# Mutations in a nanobody against a DUF4258 domain-containing protein

The target, a DUF4258 domain-containing protein: MDNHYGGVIWTNHALERLRDRGIKQGDAWATWSSPQSSRKGNSGSWVYYRVYGSTRIEVVAKKNEKGEWLILSVWSKPVYENEKGRESFWKSIFKKLFF

The starting nanobody, numbered sequentially along its chain: QVQLVESGGGLVQPGGSLRLSCVASGFTYDISYSYATGWFRQAPGKEREGLSRIDDDPNPYTSYSDSVKGRFTISRDNAKNTVYLQMNSLKPEDTAVYYCARVRYDWETKTPYIYWGQGTQVTVSS

A model of the two together, with the target as the first chain:
Amino acid sequence: MDNHYGGVIWTNHALERLRDRGIKQGDAWATWSSPQSSRKGNSGSWVYYRVYGSTRIEVVAKKNEKGEWLILSVWSKPVYENEKGRESFWKSIFKKLFF
Amino acid sequence: QVQLVESGGGLVQPGGSLRLSCVASGFTYDISYSYATGWFRQAPGKEREGLSRIDDDPNPYTSYSDSVKGRFTISRDNAKNTVYLQMNSLKPEDTAVYYCARVRYDWETKTPYIYWGQGTQVTVSS
Repeated sequence: MDNHYGGVIWTNHALERLRDRGIKQGDAWATWSSPQSSRKGNSGSWVYYRVYGSTRIEVVAKKNEKGEWLILSVWSKPVYENEKGRESFWKSIFKKLFF
Repeated sequence: QVQLVESGGGLVQPGGSLRLSCVASGFTYDISYSYATGWFRQAPGKEREGLSRIDDDPNPYTSYSDSVKGRFTISRDNAKNTVYLQMNSLKPEDTAVYYCARVRYDWETKTPYIYWGQGTQVTVSS
């Protein structure tokens, strides 16, 4: 994975997240370059997101002083088609917190 | 600042009904967060028991413990930032302090955080 990819700069943290989460760098780049929506993040950053089938990828990006985009972090979350997937997820989380 | 406040507890006869409210304030509806709210109770000398939960989906999933299924109903009113527990057919064994808790799951960090209310007393006695 490259610190320069798709015309933007990737921090070491973002690259670690790609590896840790099994996210292809090209999919994270597509999320930044062609997002479905965005929201304001911390410290002048923005969070961009895009859905890919059953997975939603979210990318944190910020412009530096030279006008270059930095990719700061990446994560994903499942897109559940029905309530059973959400049930299983929350059952797992509540079990961990209260057991 | 994040806050959960329970209300609606009190003294009630066996077979009676109460509706508990859990009013939430200060929670962030960030796209990286998912929330679920649960009701719990703790009677003197007993461990805390989970009763019911509701997720934040527009078509929510709800669940109930076997001890309350069919008697208690969880619901929410998003306009009021409130989650309810309707308690019917109350028994002396339902006497406890009742708590709501909200779990925030942060997809960026893959970590949950739990917020507790201070509790409301329910006493079921003749």

All structures and effects on binding were computed rather than measured.

## CDR3 and its neighbouring loops

Evaluation of the first candidate, with W107D and P112W in the binder's CDR3, suggested poorer predicted binding. W107 had rested against target K77, P78 and F89, and P112 against target L97. The variant could not be placed reliably, so the cause was uncertain: one mutation removed a broad aromatic surface, and the other added considerable bulk. The starting design remained the baseline.

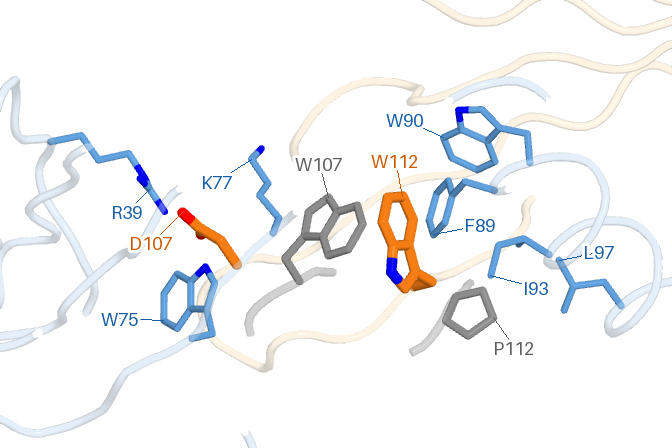
W107D and P112W on the earlier pose near target K77, F89 and L97, with old side chains gray, new ones orange and target residues blue. Only one of the repeated predictions is pictured each time, with dashes for its possible hydrogen bonds; the description keeps to bonds found in a majority of the models.

Against the baseline, E108D in CDR3 was predicted to tie. Glutamate had formed a backbone hydrogen bond with target R21 and a hydrogen bond with target S73. The shorter aspartate instead made salt bridges with target R17 and R21 while staying against W75. One set of polar contacts apparently compensated for the other, and E108 was retained.

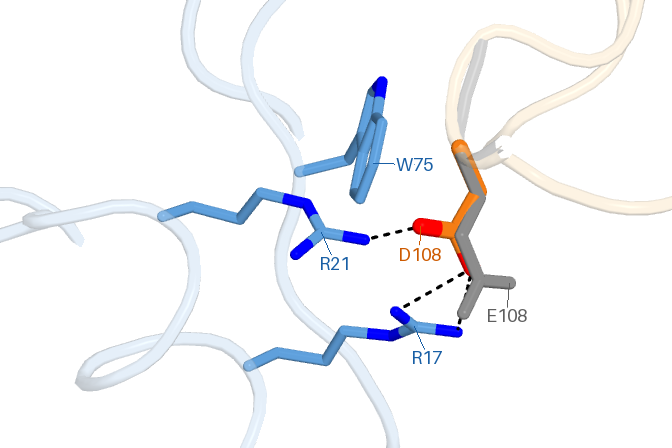
E108D with target R17, R21 and W75, the old binder overlaid on the new pose.

With S34I in CDR1 and W107Y in CDR3, the modelled complex weakened. S34 had lain against target W90, and W107 across target K77, P78 and F89. No dependable pose emerged. Isoleucine may have crowded its site, or tyrosine may have covered less surface than tryptophan.

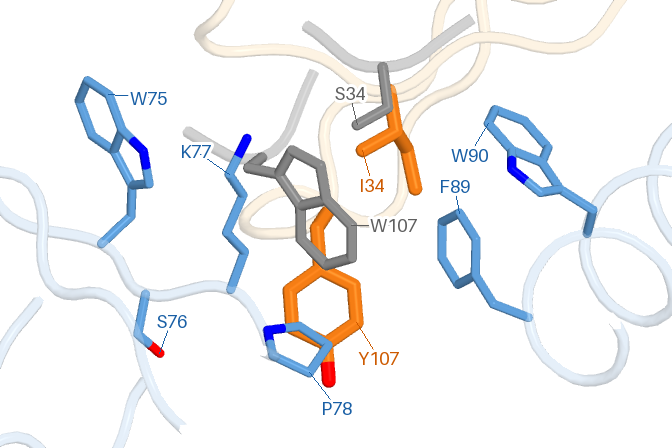
S34I and W107Y on the earlier pose, near target K77, P78, F89 and W90.

Pairing S34R with R53S in CDR2 brought a predicted loss of binding. The original residues had met the target's aromatic-rich helix, S34 at W90 and R53 at K91 and F94. Their replacements could not be located with confidence, leaving both added bulk at 34 and lost reach at 53 as possible causes.

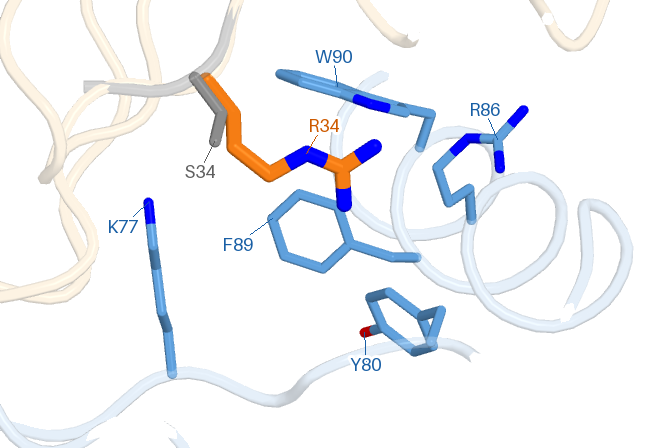
S34R on the earlier pose, near target R86, F89 and W90.

P112A in CDR3 produced tighter predicted binding and became the baseline. Alanine preserved proline's contact with target L97, while binder W107 gained a backbone hydrogen bond to target R21. Removing the proline ring plausibly allowed the loop to settle more favourably.

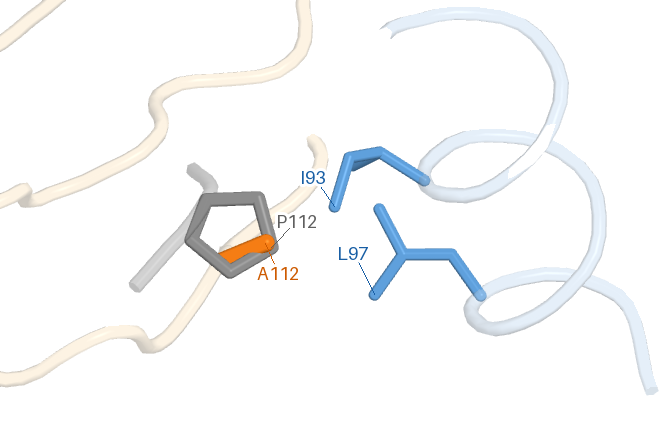
P112A beside target I93 and L97.

## The surface around target W90

Assessment of S32R in CDR1 with D55K in CDR2 pointed to far poorer predicted binding. S32 had touched target W75, while D55 had formed a salt bridge with target R86 and contacted W90. Lysine could have repelled that arginine, but the candidate lacked a trustworthy pose and neither mutation was isolated.

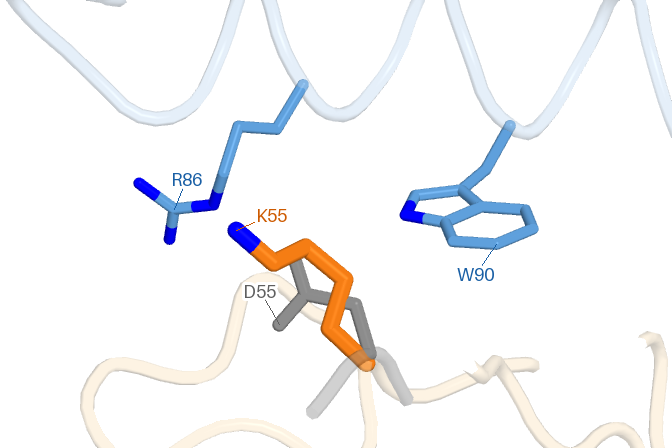
D55K on the earlier pose, beside target R86 and W90.

D55A alone was expected to lose heavily to the baseline. Alanine still met target W90 but could not pair with R86, and hydrogen bonds from binder I31, W107 and E108 also disappeared. A methyl group seemingly offered too little in exchange for the salt bridge.

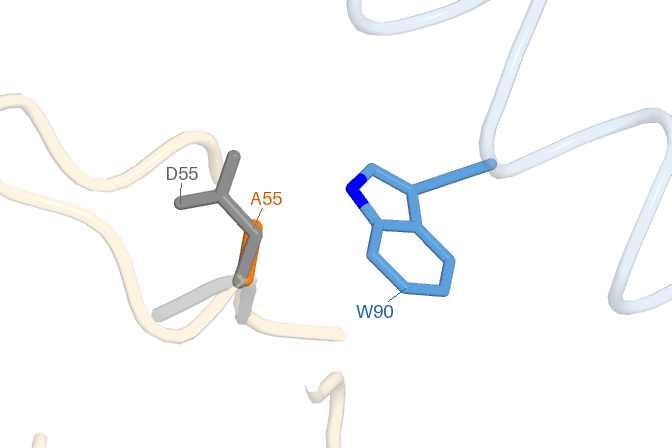
D55A beside target W90, the old binder overlaid on the new pose.

Owing to A36V in CDR1, the computed complex weakened greatly. Valine contacted target W90 and F94 just as alanine had, but the binder shifted and lost hydrogen bonds to target H13, R21 and R39. The space beside these aromatic rings probably could not accept a branched side chain without displacing the nanobody.

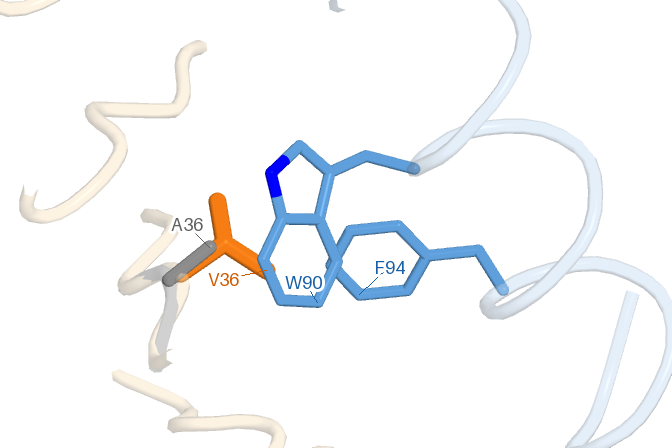
A36V with target W90 and F94, the old binder overlaid on the new pose.

For A112L in CDR3, the predicted consequence was a large loss. Leucine met target I93 instead of L97, while binder V103 lost target L97 and binder F40 lost target F98. Together with the earlier candidates, this implied that a small residue at 112 let its neighbours approach the helix.

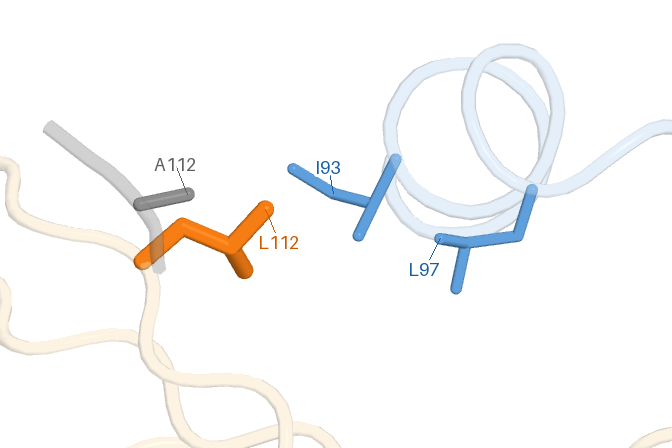
A112L beside target I93 and L97.

R53V in CDR2 with Y105W in CDR3 produced much looser modelled binding. Valine maintained the contact with target F94. Tryptophan kept tyrosine's contacts with target F89 and I93 but lost W90, and the pose moved. The larger ring may have fitted poorly, although R53V could also have contributed.

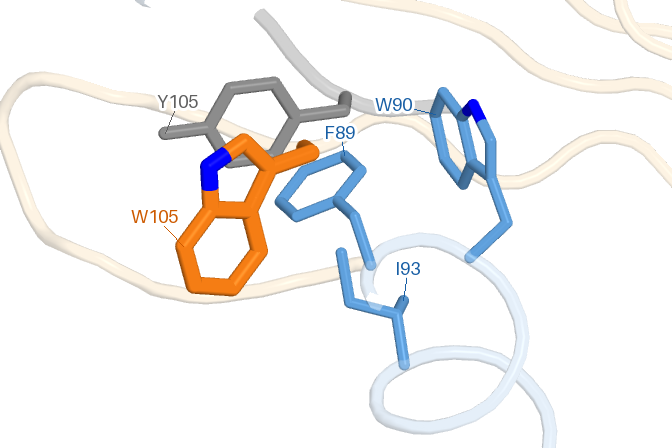
Y105W among target F89, W90 and I93.

Evaluating Y105T alone suggested far poorer predicted binding. Tyrosine had spanned target F89, W90 and I93, whereas the threonine variant yielded no reliable arrangement. A short, branched side chain presumably could not replace the ring against this hydrophobic patch.

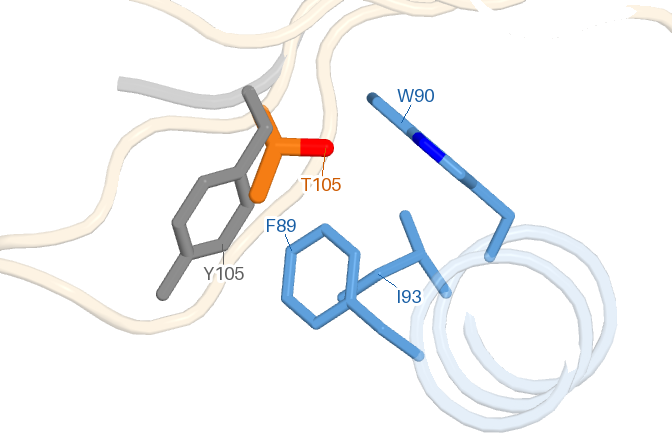
Y105T on the earlier pose, among target F89, W90 and I93.

## The target's strands and flanking helices

Against the baseline, I31W with S32T in CDR1 was predicted to lose by a wide margin. I31 had nestled against target strand residues G41, V47, V60 and W75, with a backbone hydrogen bond to R39, and S32 had also met target W75. Both mutations added bulk, making crowding plausible, though no credible pose was available to confirm it.

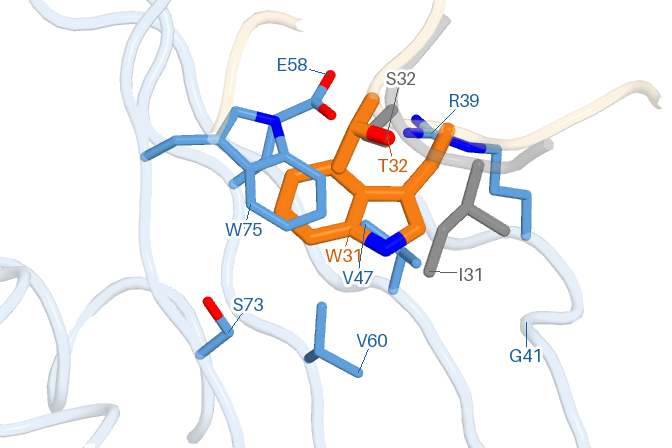
I31W and S32T on the earlier pose, near target R39, G41, V47, V60 and W75.

With K110Q and I114G in CDR3, the modelled complex strengthened, and both joined P112A in the baseline. Glutamine stayed against target R21 without lysine's positive charge, probably relieving repulsion. Glycine gave up most of isoleucine's contact with target L97, yet binder F40, R53 and A101 gained contacts with target F99, K91 and F98, respectively. Either charge relief or closer seating on the helix could have supplied the benefit.

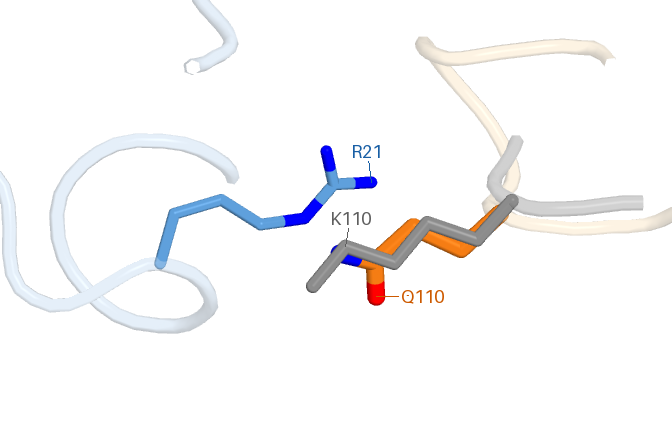
K110Q beside target R21.

## The surface around target F94 and R86

Y33E and T37E in CDR1 brought a predicted gain and were carried into the baseline. Position 33 had no stable target contact before or after, and position 37 only grazed target F94 in both. Elsewhere, binder I31 lost target V60 and binder D55 lost target W90. The contacts did not explain the improvement.

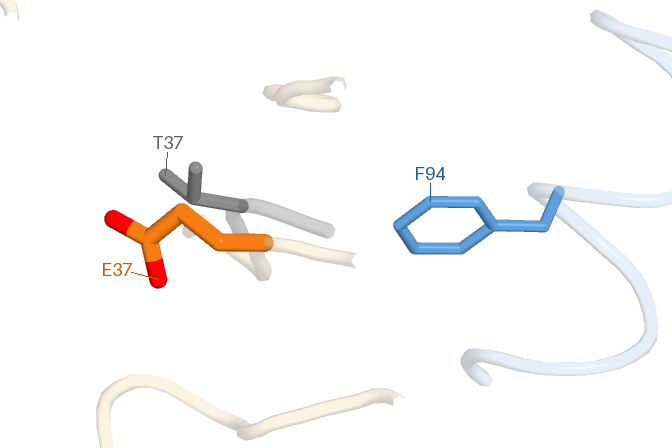
T37E near target F94.

T109S with G114A in CDR3 produced roughly equivalent predicted binding, and the baseline stood. Serine, like threonine, lay at the fringe of target R21, and it also brushed R17. Alanine made firmer contact than glycine with target F98, but binder I31 lost target W75 and binder V103 lost target I93, perhaps cancelling that gain.

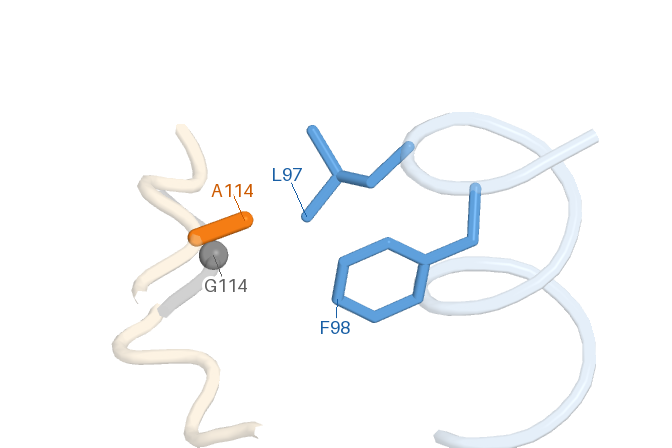
G114A beside target L97 and F98.

Assessment of G38P in CDR1 with N59D in CDR2 indicated poorer predicted binding. Proline pressed against target F94, which glycine had scarcely reached, while binder F40 lost target F94 and F99. Aspartate lacked asparagine's backbone hydrogen bond to target R86. Displacement of F40, loss of that bond, or both may have been responsible.

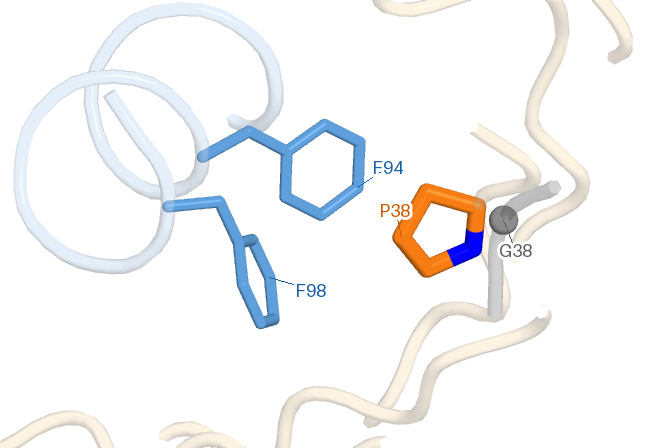
G38P beside target F94 and F98.

Y35L in CDR1 with N59E in CDR2 was expected to tie with the baseline and was not adopted. Position 35 remained marginal to target W90, and glutamate preserved the backbone hydrogen bond to target R86. Negative charge at 59 thus appeared tolerable when that bond survived.

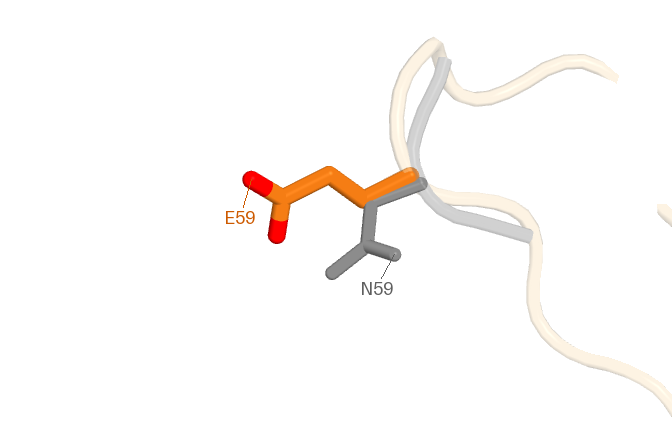
N59E, with no target residue close enough to be drawn.

With Y35N in CDR1 and D55Y in CDR2, the complex was predicted to hold about as before, leaving the baseline unchanged. Position 35 again only skimmed target W90. Tyrosine at 55 exchanged the salt bridge with target R86 for contact with W90. Its ring may have compensated as alanine could not, although the accompanying mutation and newer baseline complicated that comparison.

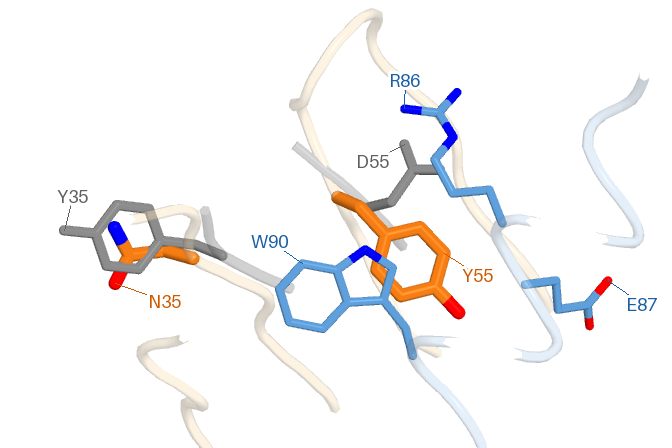
D55Y and Y35N near target R86, E87 and W90.

## The interface as a whole

The best design carried Y33E, T37E, K110Q, P112A and I114G. Its interface was modelled with confidence, and its predicted binding was far better than that of the starting nanobody.

The final sequence: QVQLVESGGGLVQPGGSLRLSCVASGFTYDISESYAEGWFRQAPGKEREGLSRIDDDPNPYTSYSDSVKGRFTISRDNAKNTVYLQMNSLKPEDTAVYYCARVRYDWETQTAYGYWGQGTQVTVSS

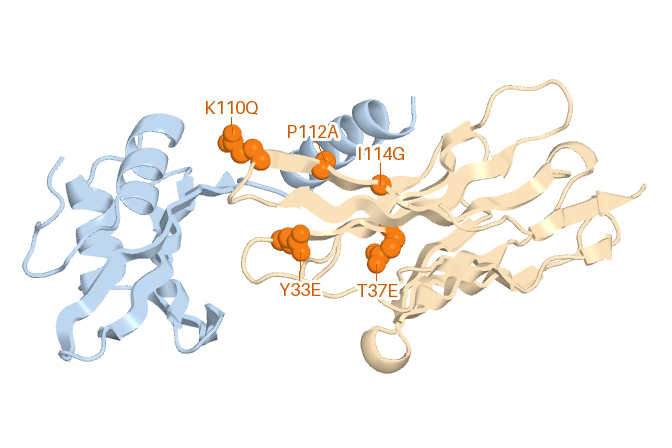
The final complex, with the target pale blue, the binder pale orange and side chains differing from the start as orange spheres.

The predictions favoured a binder that covered the target's hydrophobic helical face, from F89 to F98, with nonpolar and aromatic side chains: V103, Y105 and W107 in CDR3, and F40 and W116 in the framework. Tyrosine at 105 had the most direct support. Small residues suited the close approaches, particularly alanine at 36 and 112, while binder I31 and S32 lay against the target's strands.

Around this core, the models favoured acidic or neutral polar partners for the target's arginines: binder D55 and D57 at R86, E108 at R17, and Q110 at R21. They argued against enlarging binder positions 36 and 112, shortening Y105 to threonine, or removing the D55 salt bridge without compensation. Less certainly, because the mutations came in pairs, they also disfavoured extra bulk at 31, 32 and 34, replacement of W107, proline at 38, and positive charge facing target R21 or R86.